Designing a nanobody against a TerB family tellurite resistance protein

The target, a TerB family protein from Gammaproteobacteria: MTEKEYAIHMIRWINKLGLPDIEPAKRAFFMAKSFWKEGNTENFEAIKNELWLWVDNNGGPRITSERDMVIVRMIMCVASEDVTEVRDMGFFEDLLVSLGFSYDEAYEGTE

The starting nanobody: EVQLVESGGGVVQPGGSLRLSCVASRISVSLSVMAWYRQTPGNQRDWLATIFTRGHTKYADSVKGRFTVSRDNAKNTVYLQMNSLRPEDTALYYCRDMYGPYWGQGTLVTVSS

Predicted complex (target, then binder):
């Protein structure tokens, strides 16, 4: 998968799972779609900082049993100008597995 | 606060081996996703290897077959075993806790004859 194809793949997964009712997460996801699907310029630094603040204020980064927390972390993967690291590492797929998907389901279509 | 302390870097000849350690505090490495990165001067940090909470591992193509990531839960420590080292492996090596914004301070590896 190219970088753009992988980012769109992540966006499709997040749409399927549903956005949490968390304002900075919704805005970050909108910015990610704007950048990857529409080709607009976006700066993700500030929104990522807002998301980390939300994470810290809502139980911290270790709450992987919470569906909304996992989806926020998934949004953070695609709210970036460069998704090469996430793609190569498989971190997004591991987040899907933590939601109960199999590895085969999580990696489907990534080649 | 979470702290990650890397150690085990040093000077080694090409073809040699080193084992890097990352000791964590205030988190359990068995409940986190831990990764190794390296950085050469003037470049961004490059991802090398990851050990996931469930124990499976992934590697960057540049180090696959030469580097092995592992952990010792009793010591709360993550390791990077580096074999068949090359001059291009010379870098500052960092460990990272992927569930937070936490990085270690780095340990320097120099591969030279």
């Amino acid at each position: 998968m190219t970088e753009k194809e992988y980012a769109i793949h992540m966006i499709r997964w997040i749409n399927k799972l549903g956005l949490p009712d968390i304002e900075p997460a919704k805005r970050a996801f909108f910015m990610a779609k704007s950048f990857w699907k529409e080709g607009n310029t976006e700066n993700f630094e500030a929104i990522k900082n807002e998301l980390w603040l939300w994470v810290d204020n809502n139980g911290g980064p270790r709450i992987t049993s919470e569906r909304d927390m996992v989806i926020v972390r998934m949004i953070m993967c695609v709210a970036s100008e460069d998704v090469t690291e996430v793609r190569d590492m498989g971190f997004f797929e591991d987040l899907l597995v933590s939601l109960g998907f199999s590895y085969d389901e999580a990696y489907e279509g990534t080649e | 606060e979470v702290q990650l302390v890397e150690s085990g870097g040093g000077v080694v000849q090409p073809g040699g081996s080193l084992r890097l350690s990352c000791v964590a505090s205030r988190i359990s490495v068995s409940l986190s996703v831990m990764a190794w990165y390296r950085q050469t001067p003037g470049n961004q940090r490059d991802w090398l290897a990851t050990i996931f909470t469930r124990g499976h591992t992934k590697y960057a193509d540049s180090v696959k077959g030469r580097f092995t990531v592992s952990r010792d839960n009793a010591k709360n420590t993550v390791y990077l075993q580096m074999n068949s080292l090359r001059p291009e492996d010379t870098a500052l090596y960092y460990c990272r806790d992927m569930y937070g914004p936490y990085w270690g301070q780095g340990t320097l590896v120099t591969v030279s004859s």

The site is mostly helical. Target M89 and F91 offer a hydrophobic patch, accompanied by acidic E85, D88 and D94, basic R73, and a loop carrying R62. The nanobody meets it with all three binding loops (CDRs) and part of its framework. Numbering is sequential along each chain, and residues belong to the binder unless marked as the target's. Every structure and effect here comes from computational prediction, with nothing measured. Each round starts from the parent, the best design so far.

1. Does P101D improve binding to the target? Yes, an improvement is predicted, and the variant becomes the parent. In CDR3, proline rests against target W52, which aspartate only grazes. Elsewhere, F52 gains contact with target G90 and K58 hydrogen-bonds to the backbone of target D88, while T50 leaves target M89 and R54 loses its hydrogen bond to target Y103. The benefit may come from this wider adjustment.

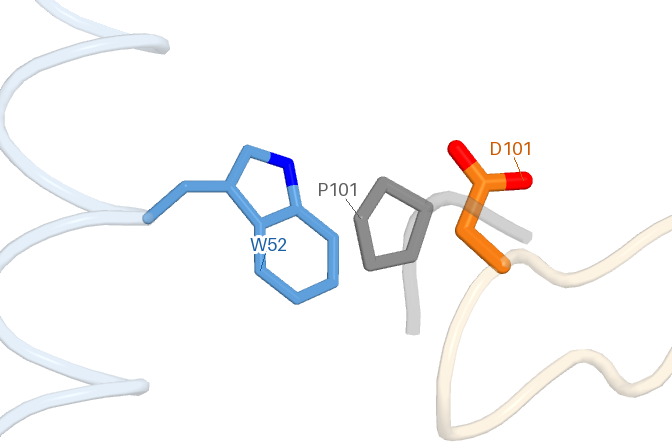
P101D beside target W52, with the old side chain gray, the new one orange and target residues blue. These views use one predicted model apiece and draw its polar contacts as dashes; the discussion ignores those that don't recur across predictions.

2. What does K58F do to affinity? It lowers predicted affinity sharply, so the parent stays. In CDR2, lysine lies along target M89 and hydrogen-bonds to the backbone of target D88. The variant cannot be placed reliably, but a rigid ring plausibly fits poorly where a slender, flexible chain sits.

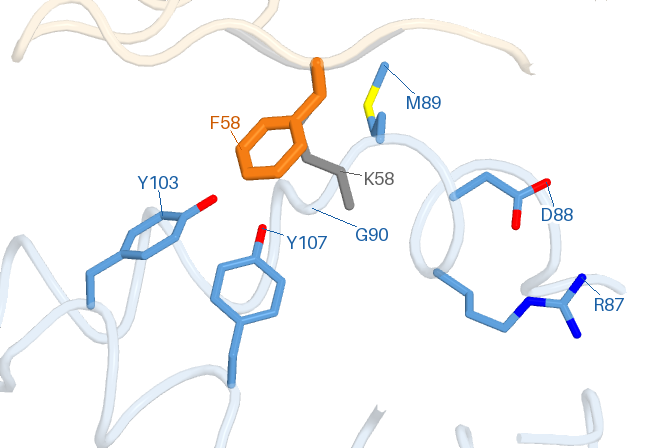
K58F overlaid on the parent's pose, near target D88, M89 and Y107.

3. Do K58Y and D97S weaken or strengthen the binder's grip? They greatly weaken the modelled grip and are dropped. They remove both the lysine beside target D88 and M89 and the CDR3 aspartate that forms a salt bridge with target R62. No dependable pose emerges, and the cost of D97S cannot be separated from that of another ring at position 58.

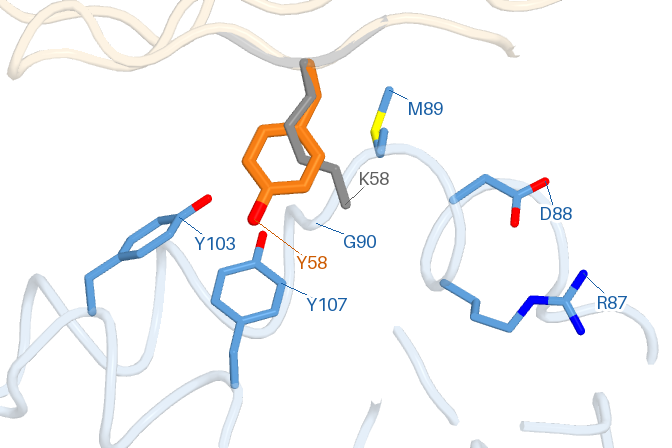
K58Y overlaid on the parent's pose, near target D88, M89 and Y107.

4. How do Y99W and G100I affect the thermodynamic favourability of binding? It goes down in the prediction, and neither is kept. In CDR3, tryptophan trades tyrosine's contacts with target R62, T64 and F91 for target I63 and L95, retaining the backbone hydrogen bond to target R73. Isoleucine presses against target P61 and R62, which glycine hardly reaches. The new packing may not repay what is lost, though either replacement could be responsible.

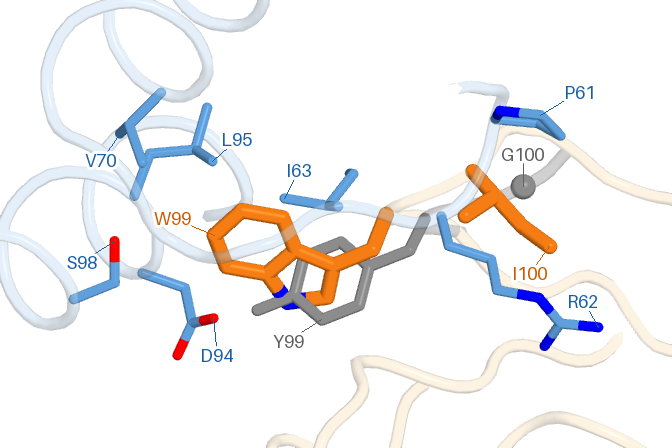
Y99W and G100I among target P61, R62, I63 and L95.

5. Does S32Y favour binding or disfavour it? It is predicted to disfavour it, so serine stays. This CDR1 serine just brushes target R62, whereas tyrosine packs against it. Meanwhile M98 loses a backbone hydrogen bond to target R73, suggesting that accommodating the ring disturbs CDR3.

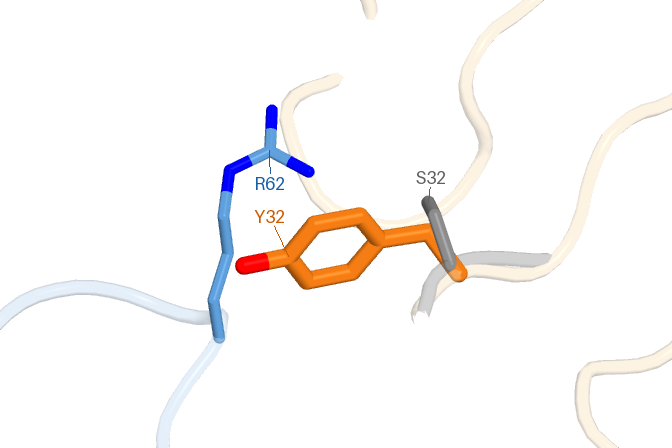
S32Y beside target R62.

6. Is the variant with R54Y and K58L an improvement? No, predicted binding regresses, and the parent stands. In the parent's CDR2, R54 touches target V97 and K58 engages target D88 and M89. The variant's placement is uncertain. Removing two positive charges near an acidic surface may hurt, but their effects are not separated.

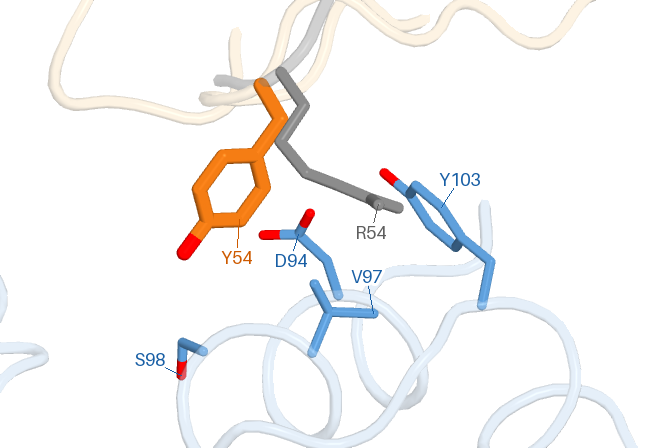
R54Y near target D94, V97, S98 and Y103.

7. What do F52L and T53M do to affinity? They raise computed affinity, and both CDR2 replacements enter the parent. Leucine keeps phenylalanine's contact with target D94 and exchanges target G90 for Y103. Methionine skims target D94 and S98, where threonine has no lasting contact. V33 and Y99 also gain contacts with target D94, and W47 with target E85, although K58 loses its hydrogen bond to target D88. The smaller leucine may let its neighbours settle closer, but the credit belongs to the pair.

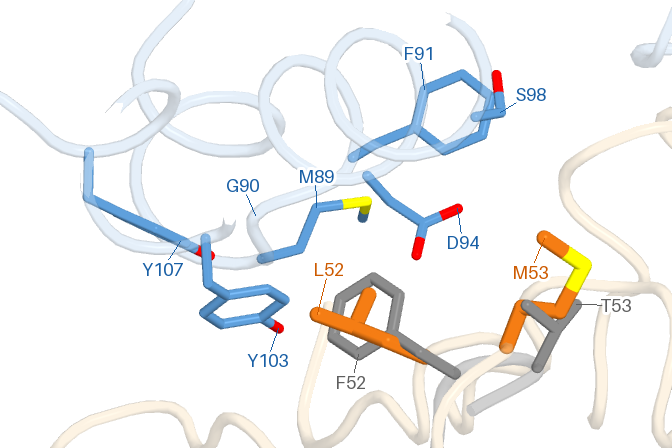
F52L and T53M near target G90, D94, S98 and Y103.

8. Do V33D and T50L loosen or tighten the grip? They are expected to loosen it greatly and are discarded. V33 in CDR1 sits against target F91 and D94, while T50 in CDR2 scarcely meets target M89. The variant has no trustworthy pose. Aspartate between an aromatic ring and another acid seems costly, and leucine might add crowding.

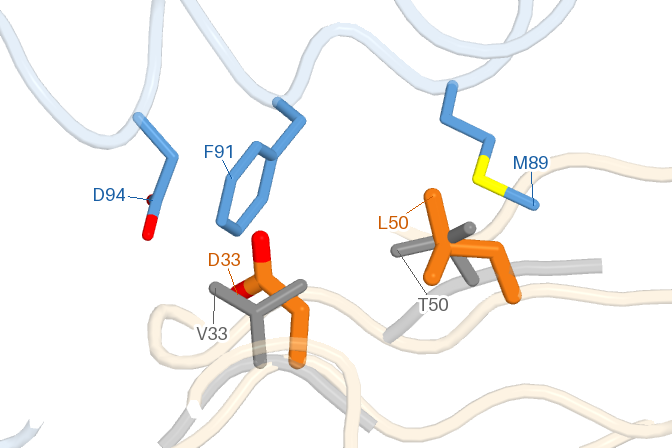
V33D and T50L near target M89, F91 and D94.

9. How does M98E affect the favourability of binding? It falls steeply in the model, so methionine stays. This CDR3 residue covers target M89 and F91, and its backbone hydrogen-bonds to target R73. Glutamate's position is unresolved, but burying a charge on that hydrophobic patch would probably mean shedding water with little in return.

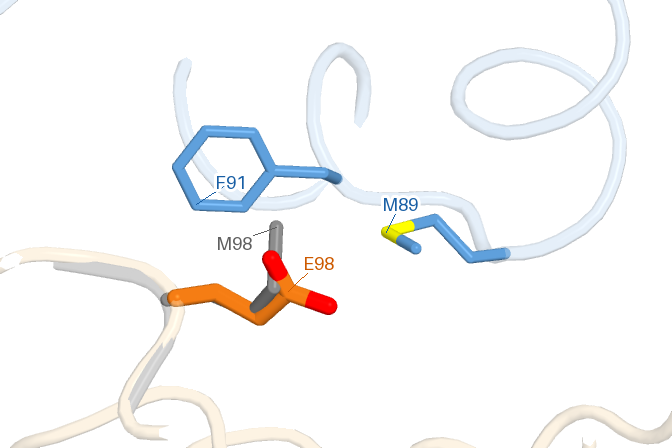
M98E overlaid on the parent's pose, beside target M89 and F91.

10. Do M53Q and R96Y favour binding or disfavour it? The prediction strongly disfavours them, and both are dropped. M53 only lightly touches target D94 and S98, whereas R96 in CDR3 forms a salt bridge with target E85. Losing that bridge is the likelier cause, though a paired change without a reliable pose cannot establish it.

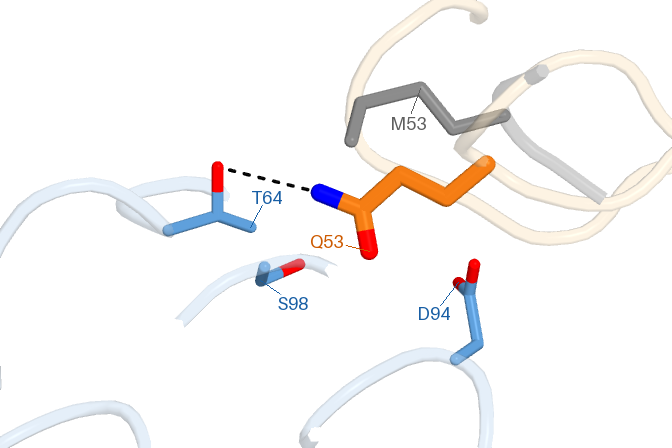
M53Q near target T64, D94 and S98.

11. Does R54K improve binding? Yes, modelled binding improves, and lysine joins the parent. Both side chains lean on target V97 and carry a positive charge, lysine with a smaller tip. The contacts do not explain the gain.

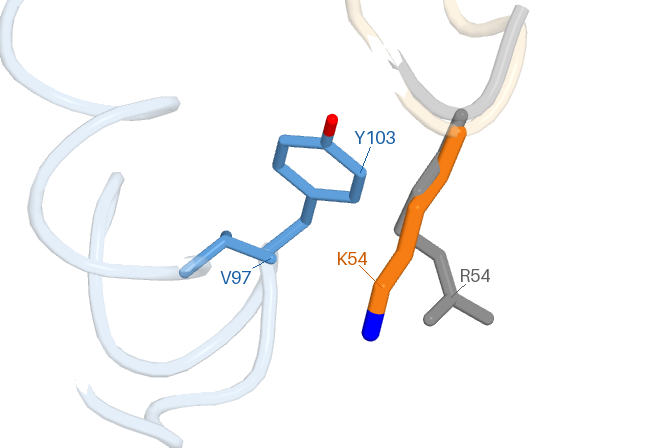
R54K beside target V97 and Y103.

12. What do H56N and Y99L do to affinity? They lower expected affinity substantially, leaving the parent in place. H56 in CDR2 rests on target Y103. Y99 packs against target R62, T64 and F91, and hydrogen-bonds to target D94 and, through its backbone, target R73. The new arrangement is uncertain, but leucine lacks both ring and hydroxyl and may be unable to fill that role. H56N could also contribute.

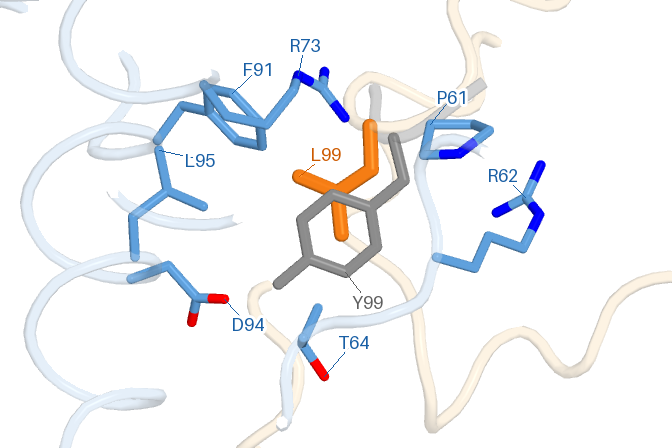
Y99L overlaid on the parent's pose, among target R62, T64, R73, F91 and D94.

13. Do H56D and Y99F weaken or strengthen the grip? They weaken the predicted grip severely, and neither is retained. Aspartate loses histidine's contact with target Y103. Phenylalanine lies against target R73, F91 and L95, without tyrosine's hydrogen bonds. V33 loses target D94, and framework Y37 and W47 lose their packing on target E85, while M53, M98 and Y102 gain contacts. Either the missing hydroxyl or the added negative charge could drive this rearrangement.

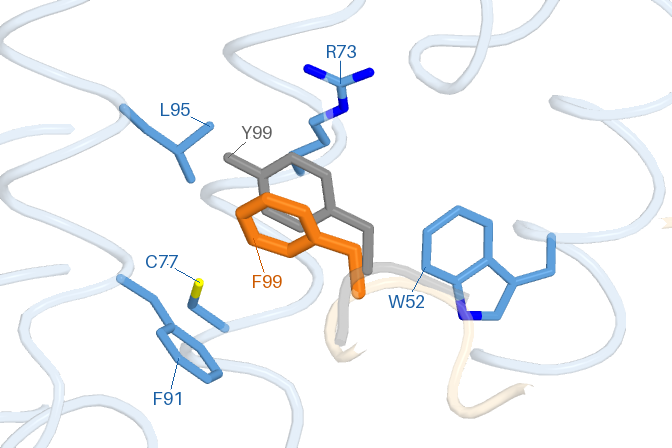
Y99F with the parent overlaid on the new pose, near target R73, F91 and L95.

14. How do M34T and H56F affect the favourability of binding? It goes up in the calculation, and both are carried forward. Position 34 in CDR1 makes no lasting target contact before or after, and phenylalanine gives up histidine's contact with target Y103. The contacts leave the gain unexplained, though an effect on loop shape is possible.

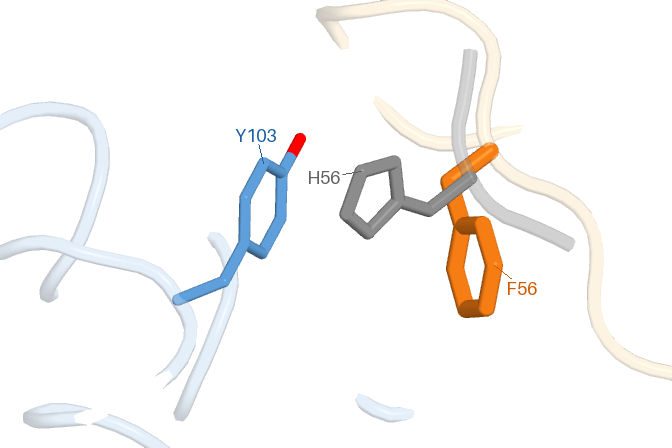
H56F near target Y103.

15. Does K58R favour binding or disfavour it? It heavily disfavours modelled binding, so lysine stays. Arginine keeps the contact with target M89 and adds a hydrogen bond to the backbone of target D88. I27 and D97 also gain contacts with target R62, and M98 with target R73. These additions do not explain the loss, a reminder that more contacts need not make a better design.

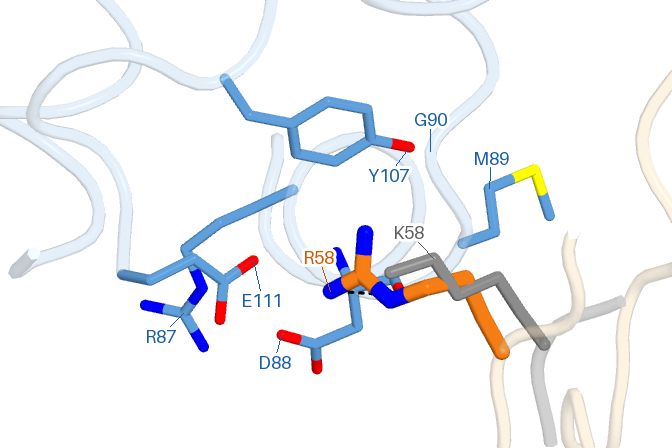
K58R near target D88, M89, Y107 and E111.

16. Is R96T an improvement? No, it is a large regression in predicted binding, and arginine stays. Threonine makes no stable target contact, the salt bridge to target E85 disappears, and the binder shifts, with Y99 gaining contact with target R62. This single replacement supports the inference that R96 anchors the pose.

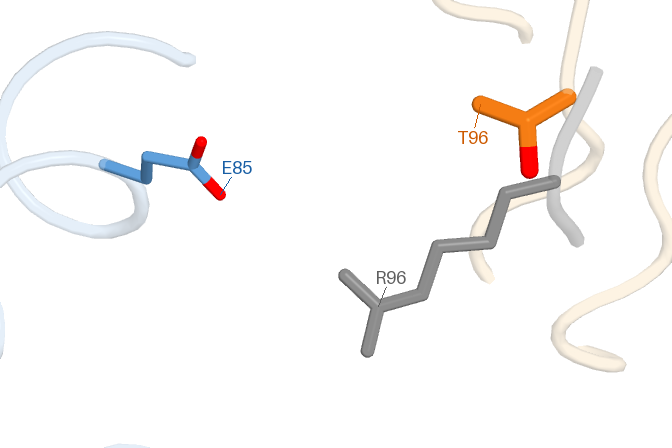
R96T beside target E85.

The best design comes from round 14 and carries M34T, F52L, T53M, R54K, H56F and P101D. It is predicted to bind far better than the starting nanobody, with a confidently modelled interface.

Its sequence: EVQLVESGGGVVQPGGSLRLSCVASRISVSLSVTAWYRQTPGNQRDWLATILMKGFTKYADSVKGRFTVSRDNAKNTVYLQMNSLRPEDTALYYCRDMYGDYWGQGTLVTVSS

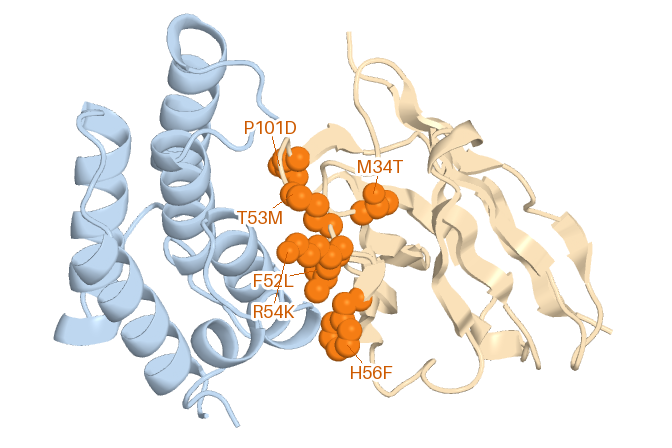
The final complex, with the target pale blue, the binder pale orange and side chains that differ from the start as orange spheres.

What does this target want from a binder? The predictions favour a hydrophobic centre, with V33, M98 and Y99 on target F91, and W47 and M98 on target M89. Beside it, they favour arginine at 96 to pair with target E85, which also hydrogen-bonds to Y37. Lysine is preferred at 58, perhaps for its shape, since even arginine fares badly. The CDR3 backbone adds hydrogen bonds to target R62 and R73.

Predicted gains come around this core: aspartate at 101 by target W52, lysine at 54 on target V97, leucine and methionine together at 52 and 53 by target D94, and the pairing of T34 with F56. The predictions argue against acid on the hydrophobic patch, a bulky ring at 32 or 58, and losing the R96 salt bridge. They also favour keeping Y99, although every replacement there comes with a second change.